# Reading side-chain swaps in a nanobody against a DUF2787 protein

The target is a DUF2787 family protein from Escherichia coli: MPAHKHRITAVTFNFRDPDYSVERGGYHPVEIRLIHQGDEWCLDYATDFGYVGTVYPELEKIIDISWSQGYVWHYCTGDLPLTEVRALYSLWERNFLSYYASGVYTTRVLWES

The starting binder is a 120-residue nanobody: QVQLQESGGGLVQAGGSLRLSCAASGSNSLYVEMGWYRQAPGKEREQVAGIFSDIGPDYADSVKGRFTISRDNDTVYLQMNSLKPEDTAVYYCAALVLRFTSNIKLSLYWGQGTQVTVSS

The two are predicted to dock like this:
Amino acid sequence: MPAHKHRITAVTFNFRDPDYSVERGGYHPVEIRLIHQGDEWCLDYATDFGYVGTVYPELEKIIDISWSQGYVWHYCTGDLPLTEVRALYSLWERNFLSYYASGVYTTRVLWES
Amino acid sequence: QVQLQESGGGLVQAGGSLRLSCAASGSNSLYVEMGWYRQAPGKEREQVAGIFSDIGPDYADSVKGRFTISRDNDTVYLQMNSLKPEDTAVYYCAALVLRFTSNIKLSLYWGQGTQVTVSS
């Protein structure tokens, strides 16, 4: 924990493949935020991004998982029905963990107070 | 599981120096912050120094200018110079770790501690 005077309330991790681009493809950036509550860290959200668009491709949210607001959202379908949430999350998590273990990401950490 | 192994403690005369080391082990782990805490008999555990992945080191006021924290990958060091009897304590390595082994979890892990004794 940082030794700052004021309390840290949240942390955000940004996982990026530095070679990810429209031309080369690569691994989607991932952002994960946790909130500090009591003596524990609770997941807030996890978001997967990808380039979309044909004229000026821009990095957009592809999958957005919100524990704090209780939804899972996909770019192609919008909010998922509850019956499909577990399947999408399990697949996304498995792939992300596999990519992380392969060392494809560089990571940035942002603290909030 | 994440394990933290401290070394480098011992007995030293006032004004002397010691270098503590802590090696972290564990797969599929991101060591977000690593640092040193100490606990003297009858006192609460206090932070001595911490080092973050994206911010420079931070120190307790009582050790500024005398102690230097550094990090090389998953190993953290504490160089302790100009030691005083009041630095006598058990020194603990601590790490805030984001683990990816079976689920995503952020937790604080502690080493077993290493005794530092500064005689006058």
């Amino acid at each position: 924990m940082p030794a700052h005077k004021h309390r840290i309330t949240a942390v955000t991790f940004n996982f990026r493949d530095p070679d990810y681009s429209v031309e080369r493809g690569g691994y989607h950036p991932v952002e994960i935020r946790l909130i500090h509550q009591g003596d524990e860290w609770c997941l807030d959200y996890a978001t997967d991004f990808g380039y979309v668009g044909t004229v000026y491709p821009e990095l957009e949210k592809i999958i957005d998982i919100s524990w704090s607001q209780g939804y899972v959202w996909h770019y192609c379908t919008g909010d998922l029905p509850l019956t499909e949430v577990r399947a999408l999350y399990s697949l996304w998590e498995r792939n992300f963990l596999s990519y992380y273990a392969s060392g494809v990401y560089t990571t940035r950490v942002l603290w909030e107070s | 599981q994440v394990q933290l192994q401290e070394s480098g403690g011992g007995l030293v005369q006032a004004g002397g120096s010691l270098r503590l080391s802590c090696a972290a082990s564990g797969s599929n782990s991101l060591y977000v912050e690593m640092g040193w805490y100490r606990q003297a008999p009858g006192k609460e555990r206090e932070q001595v120094a911490g080092i973050f992945s994206d911010i420079g080191p931070d120190y307790a006021d009582s050790v500024k200018g005398r102690f230097t924290i550094s990090r090389d990958n998953d190993t953290v060091y504490l160089q302790m110079n100009s030691l005083k009897p009041e630095d006598t304590a058990v020194y603990y390595c601590a790490a805030l770790v984001l683990r990816f082994t079976s689920n995503i979890k952020l937790s604080l892990y502690w080493g077993q501690g290493t005794q530092v004794t500064v005689s006058s």

The site is largely hydrophobic. It includes the target's strand residues F13, F15, I32, W41 and W111, its helical residues F96, L97 and Y100, and its N-terminal tip. The nanobody meets this surface mainly through its binding loops, CDR1, CDR2 and CDR3.

Numbering is sequential along each chain and follows no antibody scheme. All structures and binding effects here are computed, so experiments might tell a different story.

## G56->D, P57->T and L108->A

Does the design with G56->D, P57->T and L108->A hold the target more tightly than the starting nanobody?

Prediction: Seemingly yes. None of the old residues has a steady contact. Now D56 in CDR2 grazes target W111, A108 in CDR3 grazes target M1, and T57 stays free.

The binder also shifts. Its F52 trades target M1 for I8, its L96 trades target W111 for W41, its V32 leaves W111, and its I104 gains a backbone hydrogen bond to target E93. This reseating may explain the gain, though no single swap can take the credit. The design becomes the running best.

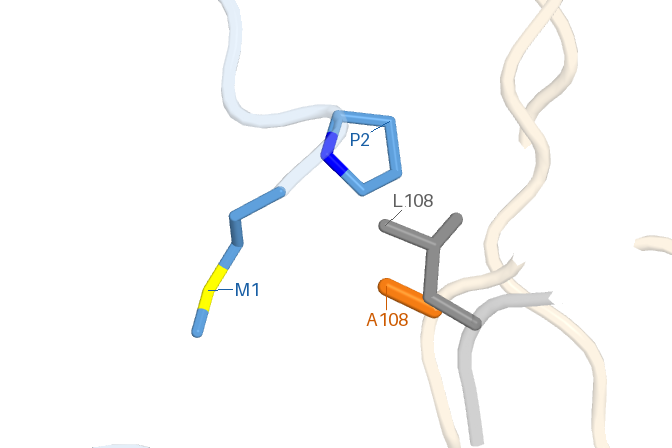
Binder L108->A beside target M1 and P2, with the old side chain gray, the new one orange and target residues blue. These views use one predicted model apiece and draw its polar contacts as dashes; the description keeps to bonds found in a majority of the models.

## A94->V

Does A94->V reduce the binder's affinity for the target?

Prediction: Yes, affinity seems to decrease. A94, at the base of CDR3, has no lasting contact. Valine reaches target P2, as binder L96 now does too. These added contacts do not explain the loss, and alanine stays.

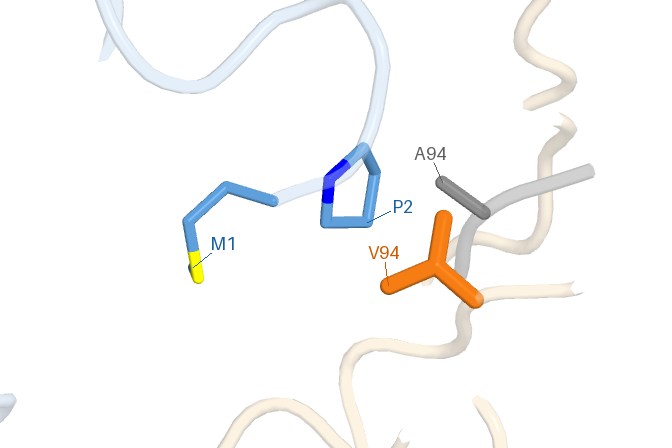
Binder A94->V with target M1 and P2.

## R99->L

Put plainly, does R99->L help or harm binding?

Prediction: Neither, really. This CDR3 position makes no steady contact as arginine or leucine, which may be why removing its charge matters little. The running best keeps R99.

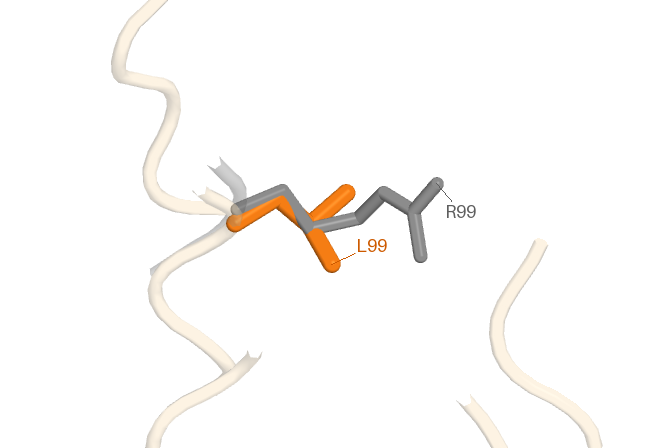
Binder R99->L, with no target residue near enough to draw.

## L30->Y, G50->Y and I104->R

Would the design with L30->Y, G50->Y and I104->R bind less well than the running best?

Prediction: Yes, far less well. Beforehand, L30 in CDR1 rests on target F13, G50 in CDR2 is free, and I104 in CDR3 lies against target E93 and F96. No reliable pose emerges afterward. Crowding by the tyrosines or burial of arginine's charge could be responsible, but the causes cannot be separated. All three swaps are dropped.

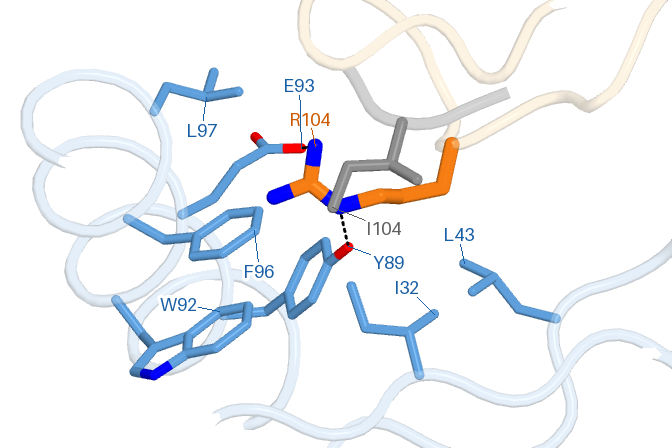
Binder I104->R amid target residues including W92, E93, F96 and L97.

## F52->Y, L98->I and N103->L

Is the combination of F52->Y, L98->I and N103->L neutral for binding?

Prediction: No, it's detrimental. Each position keeps its partners. In CDR2, residue 52 still meets target I8 and W111. In CDR3, residue 98 still meets target F13, and residue 103 still brushes target E93 and L97. Binder Y37 even gains target A3, so the contacts leave the decline unexplained. The running best stands.

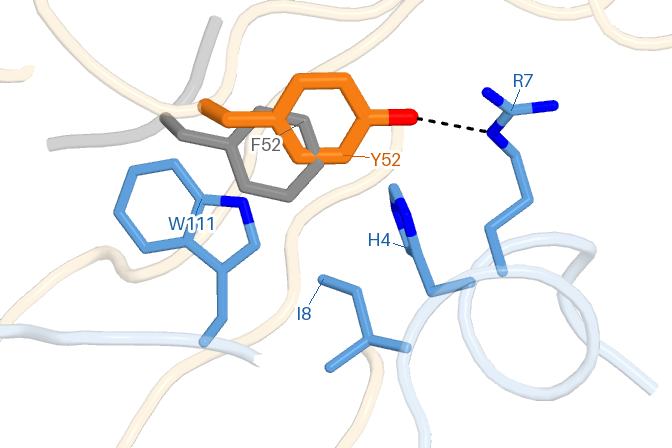
Binder F52->Y with target H4, R7, I8 and W111.

## G50->L, D58->N and A108->F

Does the design with G50->L, D58->N and A108->F hold on more tightly?

Prediction: Seemingly not; its grip loosens. In CDR2, L50 gains a faint touch on target H4, while N58 loses aspartate's light contact with target H4 and H6. Binder F108 presses on target P2, where alanine only skimmed M1.

The pose moves, and binder F52 leaves target I8 and W111 while binder L96 leaves target W41. New packing on target Y100 and W111 apparently fails to compensate. None of the swaps is kept.

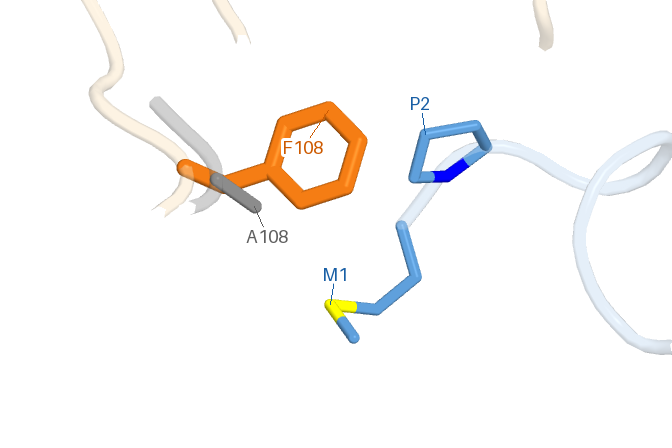
Binder A108->F with target M1 and P2.

## F52->R

Does F52->R lower the binder's affinity?

Prediction: No, affinity seems steady. Phenylalanine lies against target I8 and W111, and arginine retains only W111. Arginine's long chain and flat charged end can both rest on an aromatic ring, which may make it an adequate substitute. The running best keeps F52.

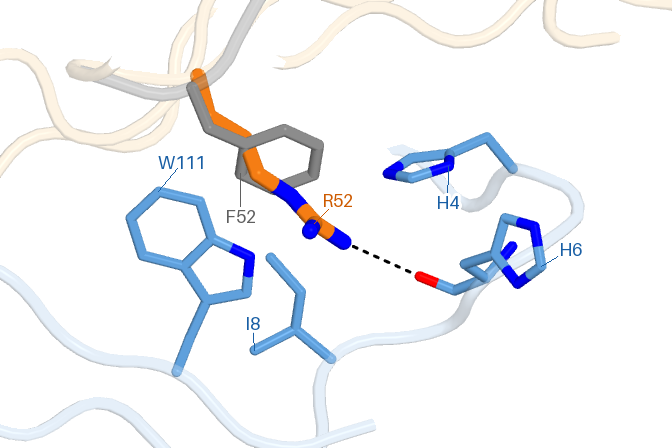
Binder F52->R with target H4, H6, I8 and W111.

## D58->Y, F100->W and L106->F

Do D58->Y, F100->W and L106->F together help or harm binding?

Prediction: They harm it greatly. In the running best, D58 skims target H4 and H6, F100 nestles among target F15, F96, L97 and Y100, and L106 covers target V11, L34 and W41. The new design cannot be placed with confidence. Enlarging two well-packed CDR3 residues may overfill the site, though neither is tested alone here. The design is set aside.

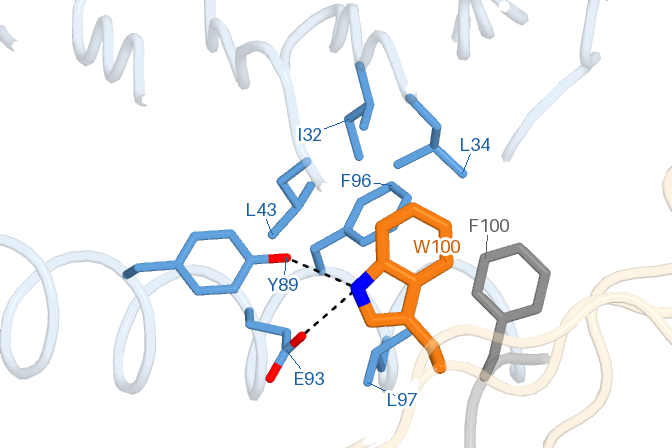
Binder F100->W among target residues including I32, L34, E93 and F96.

## G50->Y

Would G50->Y alone make the nanobody bind less well than the running best?

Prediction: Yes, less well. Where glycine has no steady partner, tyrosine packs against target A3 and H4 and hydrogen-bonds to the backbone of A3 and K5. Meanwhile, binder F52, I104 and L106 lose their packing on target I8, E93 and V11, respectively. Gripping the N-terminal loop appears to cost a better fit elsewhere, so glycine stays.

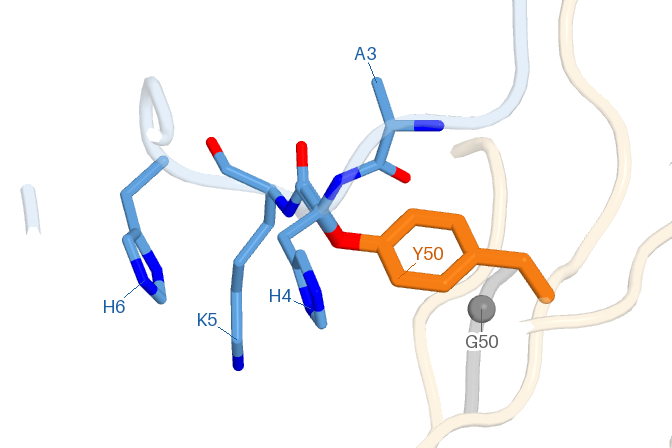
Binder G50->Y with target A3, H4, K5 and H6.

## V32->I, I104->L and L106->D

Are V32->I, I104->L and L106->D neutral as far as binding goes?

Prediction: No, they're severely detrimental. Before the swaps, V32 in CDR1 touches target F13, binder I104 holds the helix at target E93 and F96, and binder L106 sits on target V11, L34 and W41. Afterward there is no trustworthy pose. A short, charged aspartate on that greasy patch is a plausible cause, but the other swaps may contribute. None is carried forward.

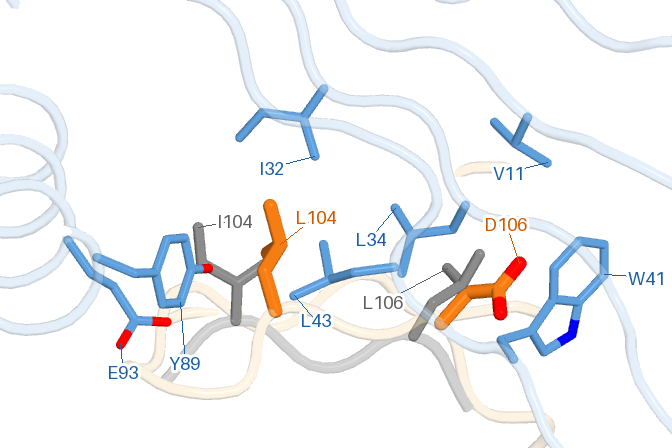
Binder I104->L and L106->D laid onto the earlier pose, near target residues including V11, L34, W41 and E93.

## A108->F

Does the design with only A108->F grip the target more tightly?

Prediction: Seemingly not; its hold weakens. The ring turns a glancing touch on target M1 into packing, and the binder shifts. Its V32 and L96 gain target W111, but L96 leaves target W41, and its I104 trades packing on target E93 and F96 for L43. A large ring here may lever CDR3 out of place. Alanine stays.

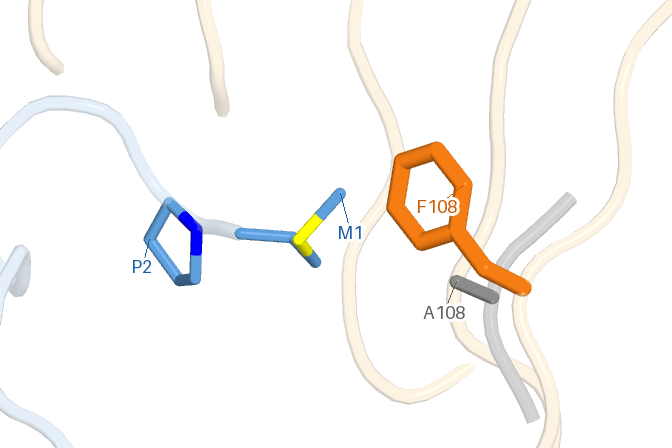
Binder A108->F as a lone swap, with target M1 and P2.

## L30->I

Does L30->I reduce affinity for the target?

Prediction: No, affinity seems to increase. In the running best, this CDR1 leucine reaches only target F13. Isoleucine keeps F13 and adds target F15, Y100 and T107. The side chains are equal in size, so branching nearer the backbone probably suits this aromatic surface better. This design becomes the running best.

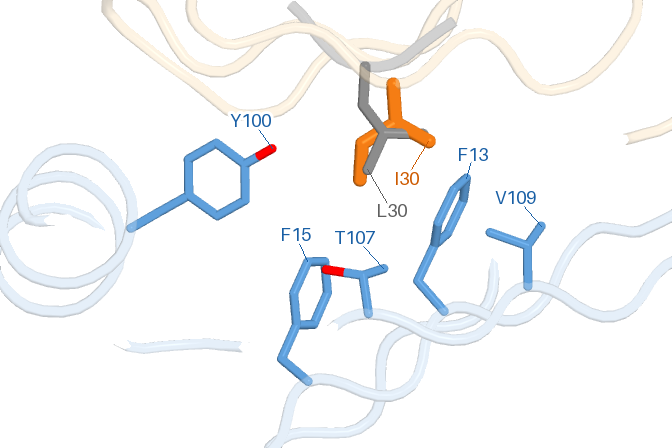
Binder L30->I with target F13, F15, Y100, T107 and V109.

## L98->F

In plain terms, does L98->F help or harm?

Prediction: It harms binding. Leucine rests on target F13, and phenylalanine extends to target F15 and L34 as well. However, binder F52 loses a contact it has with target V109 in the running best. The ring may be too bulky to let the rest of the interface settle. Leucine is retained.

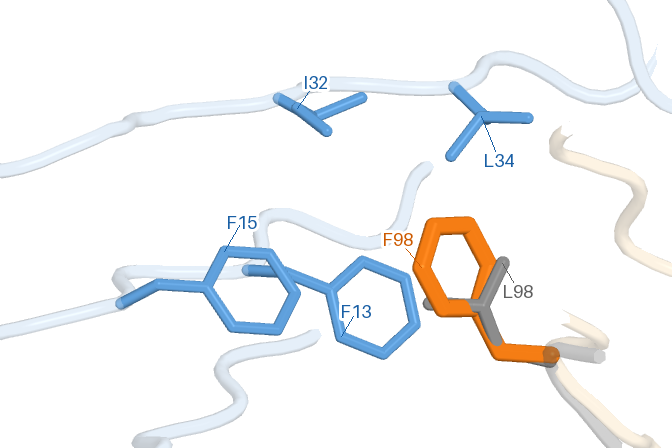
Binder L98->F with target F13, F15, I32 and L34.

## F100->L, L106->R and A108->H

Would the design with F100->L, L106->R and A108->H bind less well than the running best?

Prediction: No, about as well. Binder L100 keeps target F15, L97 and Y100 but lets go of F96. Binder R106 loses target V11, still lies along L34 and W41, and adds a salt bridge to E40 and a hydrogen bond to the W41 backbone. Binder H108 meets target M1, which alanine no longer steadily touches.

Arginine can cover a hydrophobic patch with its stem while its tip finds polar partners. Still, an even result may hide offsetting gains and losses. The running best is unchanged.

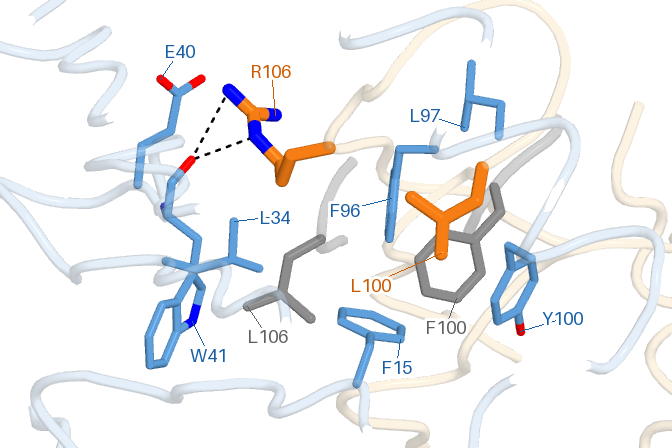
Binder F100->L and L106->R with target F15, L34, E40, W41, F96, L97 and Y100.

## D58->G, L98->S and S102->Y

Is it neutral for binding to combine D58->G, L98->S and S102->Y?

Prediction: No, it's highly detrimental. Binder position 58 has no steady contact before or after, S98 still meets target F13, and Y102 in CDR3 loses serine's light touch on target L97. As the pose shifts, binder F52 leaves target V109, binder F100 leaves L97, and binder I104 loses its hydrogen bond to target E93. Small, polar serine may support CDR3 poorly at 98, but any of the swaps could share the blame. All are discarded.

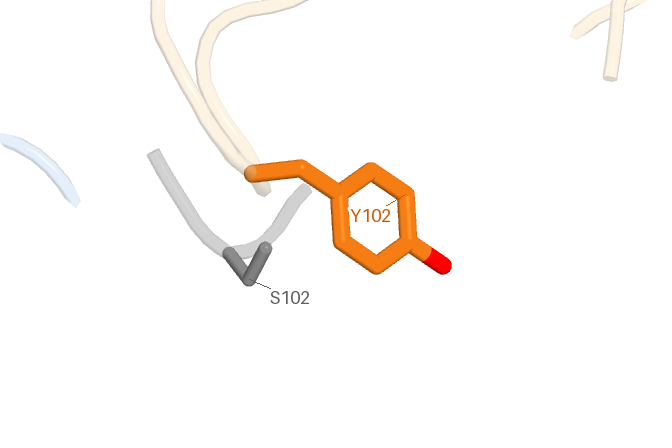
Binder S102->Y, with no target residue within drawing range.

## F100->L

Does the design with F100->L alone hold the target more tightly?

Prediction: Seemingly yes. Leucine gives up target F96 while keeping F15, L97 and Y100. Binder N28 in CDR1 now reaches target Y100, although binder F52 loses target V109. A smaller hydrophobic residue may let the loops settle more comfortably against the helix.

This design becomes the running best. It also suggests that L106->R and A108->H together cancel this benefit in the earlier combination.

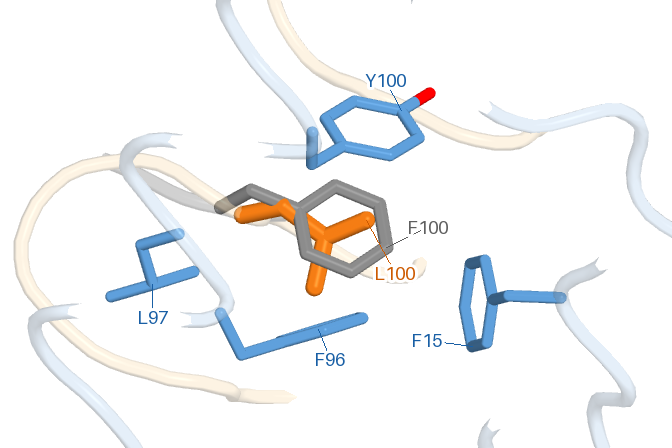
Binder F100->L with target F15, F96, L97 and Y100.

## L100->W

Does L100->W reduce the binder's affinity?

Prediction: Yes, affinity seems to fall sharply. The binder adopts a different pose. In place of leucine's contacts with target F15 and Y100, tryptophan lies against target I32, L34 and E93, keeps L97, and hydrogen-bonds to Y89 and E93. It is probably too large for the original seat, and its new bonds do not appear to repay the move. Leucine stays.

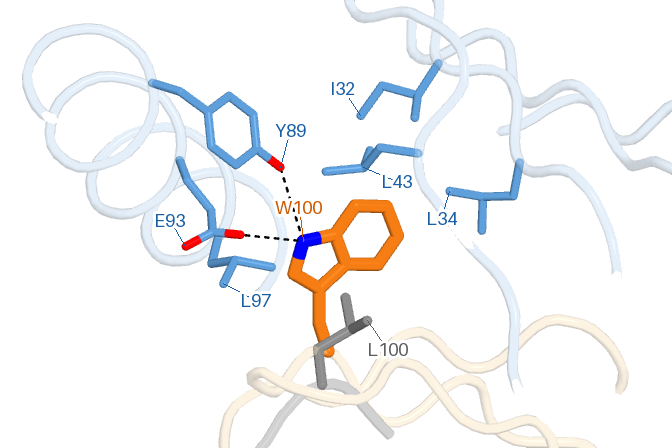
Binder L100->W, with the old binder laid onto the new pose, beside target I32, L34, L43, Y89, E93 and L97.

## L98->T

Does L98->T help or harm binding?

Prediction: It harms it. Both residues touch target F13, so the contacts alone do not explain the loss. Shorter, more polar threonine may cover that ring less effectively. The running best keeps L98.

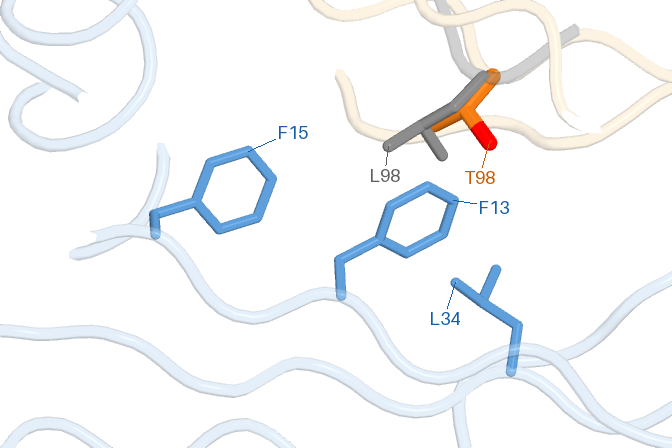
Binder L98->T with target F13, F15 and L34.

## The resulting nanobody

The overall best design carries L30->I, G56->D, P57->T, F100->L and L108->A. It is predicted to bind far better than the starting nanobody, and its interface is modelled with confidence.

Its sequence is: QVQLQESGGGLVQAGGSLRLSCAASGSNSIYVEMGWYRQAPGKEREQVAGIFSDIDTDYADSVKGRFTISRDNDTVYLQMNSLKPEDTAVYYCAALVLRLTSNIKLSAYWGQGTQVTVSS

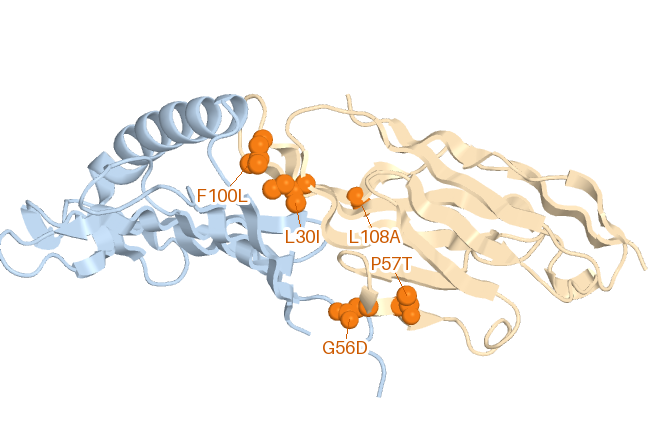
The whole final complex, with the target pale blue, the binder pale orange and side chains that differ from the start as orange spheres.

## What this target wants from a binder

The predictions favor medium-sized aliphatic side chains on the target's aromatic surface. In CDR1, I30 spans target F13, F15, Y100 and T107, while V32 covers target V11, F13 and V109. At binder position 100, leucine beats phenylalanine, and tryptophan fares far worse. At binder position 98, leucine on target F13 beats both a larger ring and a smaller polar residue.

Binder I104 holds target E93 and F96, with a backbone hydrogen bond to E93, and binder L96 and L106 cover the patch around target W41. None is swapped alone, so keeping them aliphatic is a cautious inference. Binder position 52 seems to accept either phenylalanine or arginine against target W111.

Near the target's N-terminal loop, the predictions favor keeping binder G50, A94 and A108 small. They argue against adding bulk merely to make more contacts, especially when it draws CDR3 away from the target's helix and strands.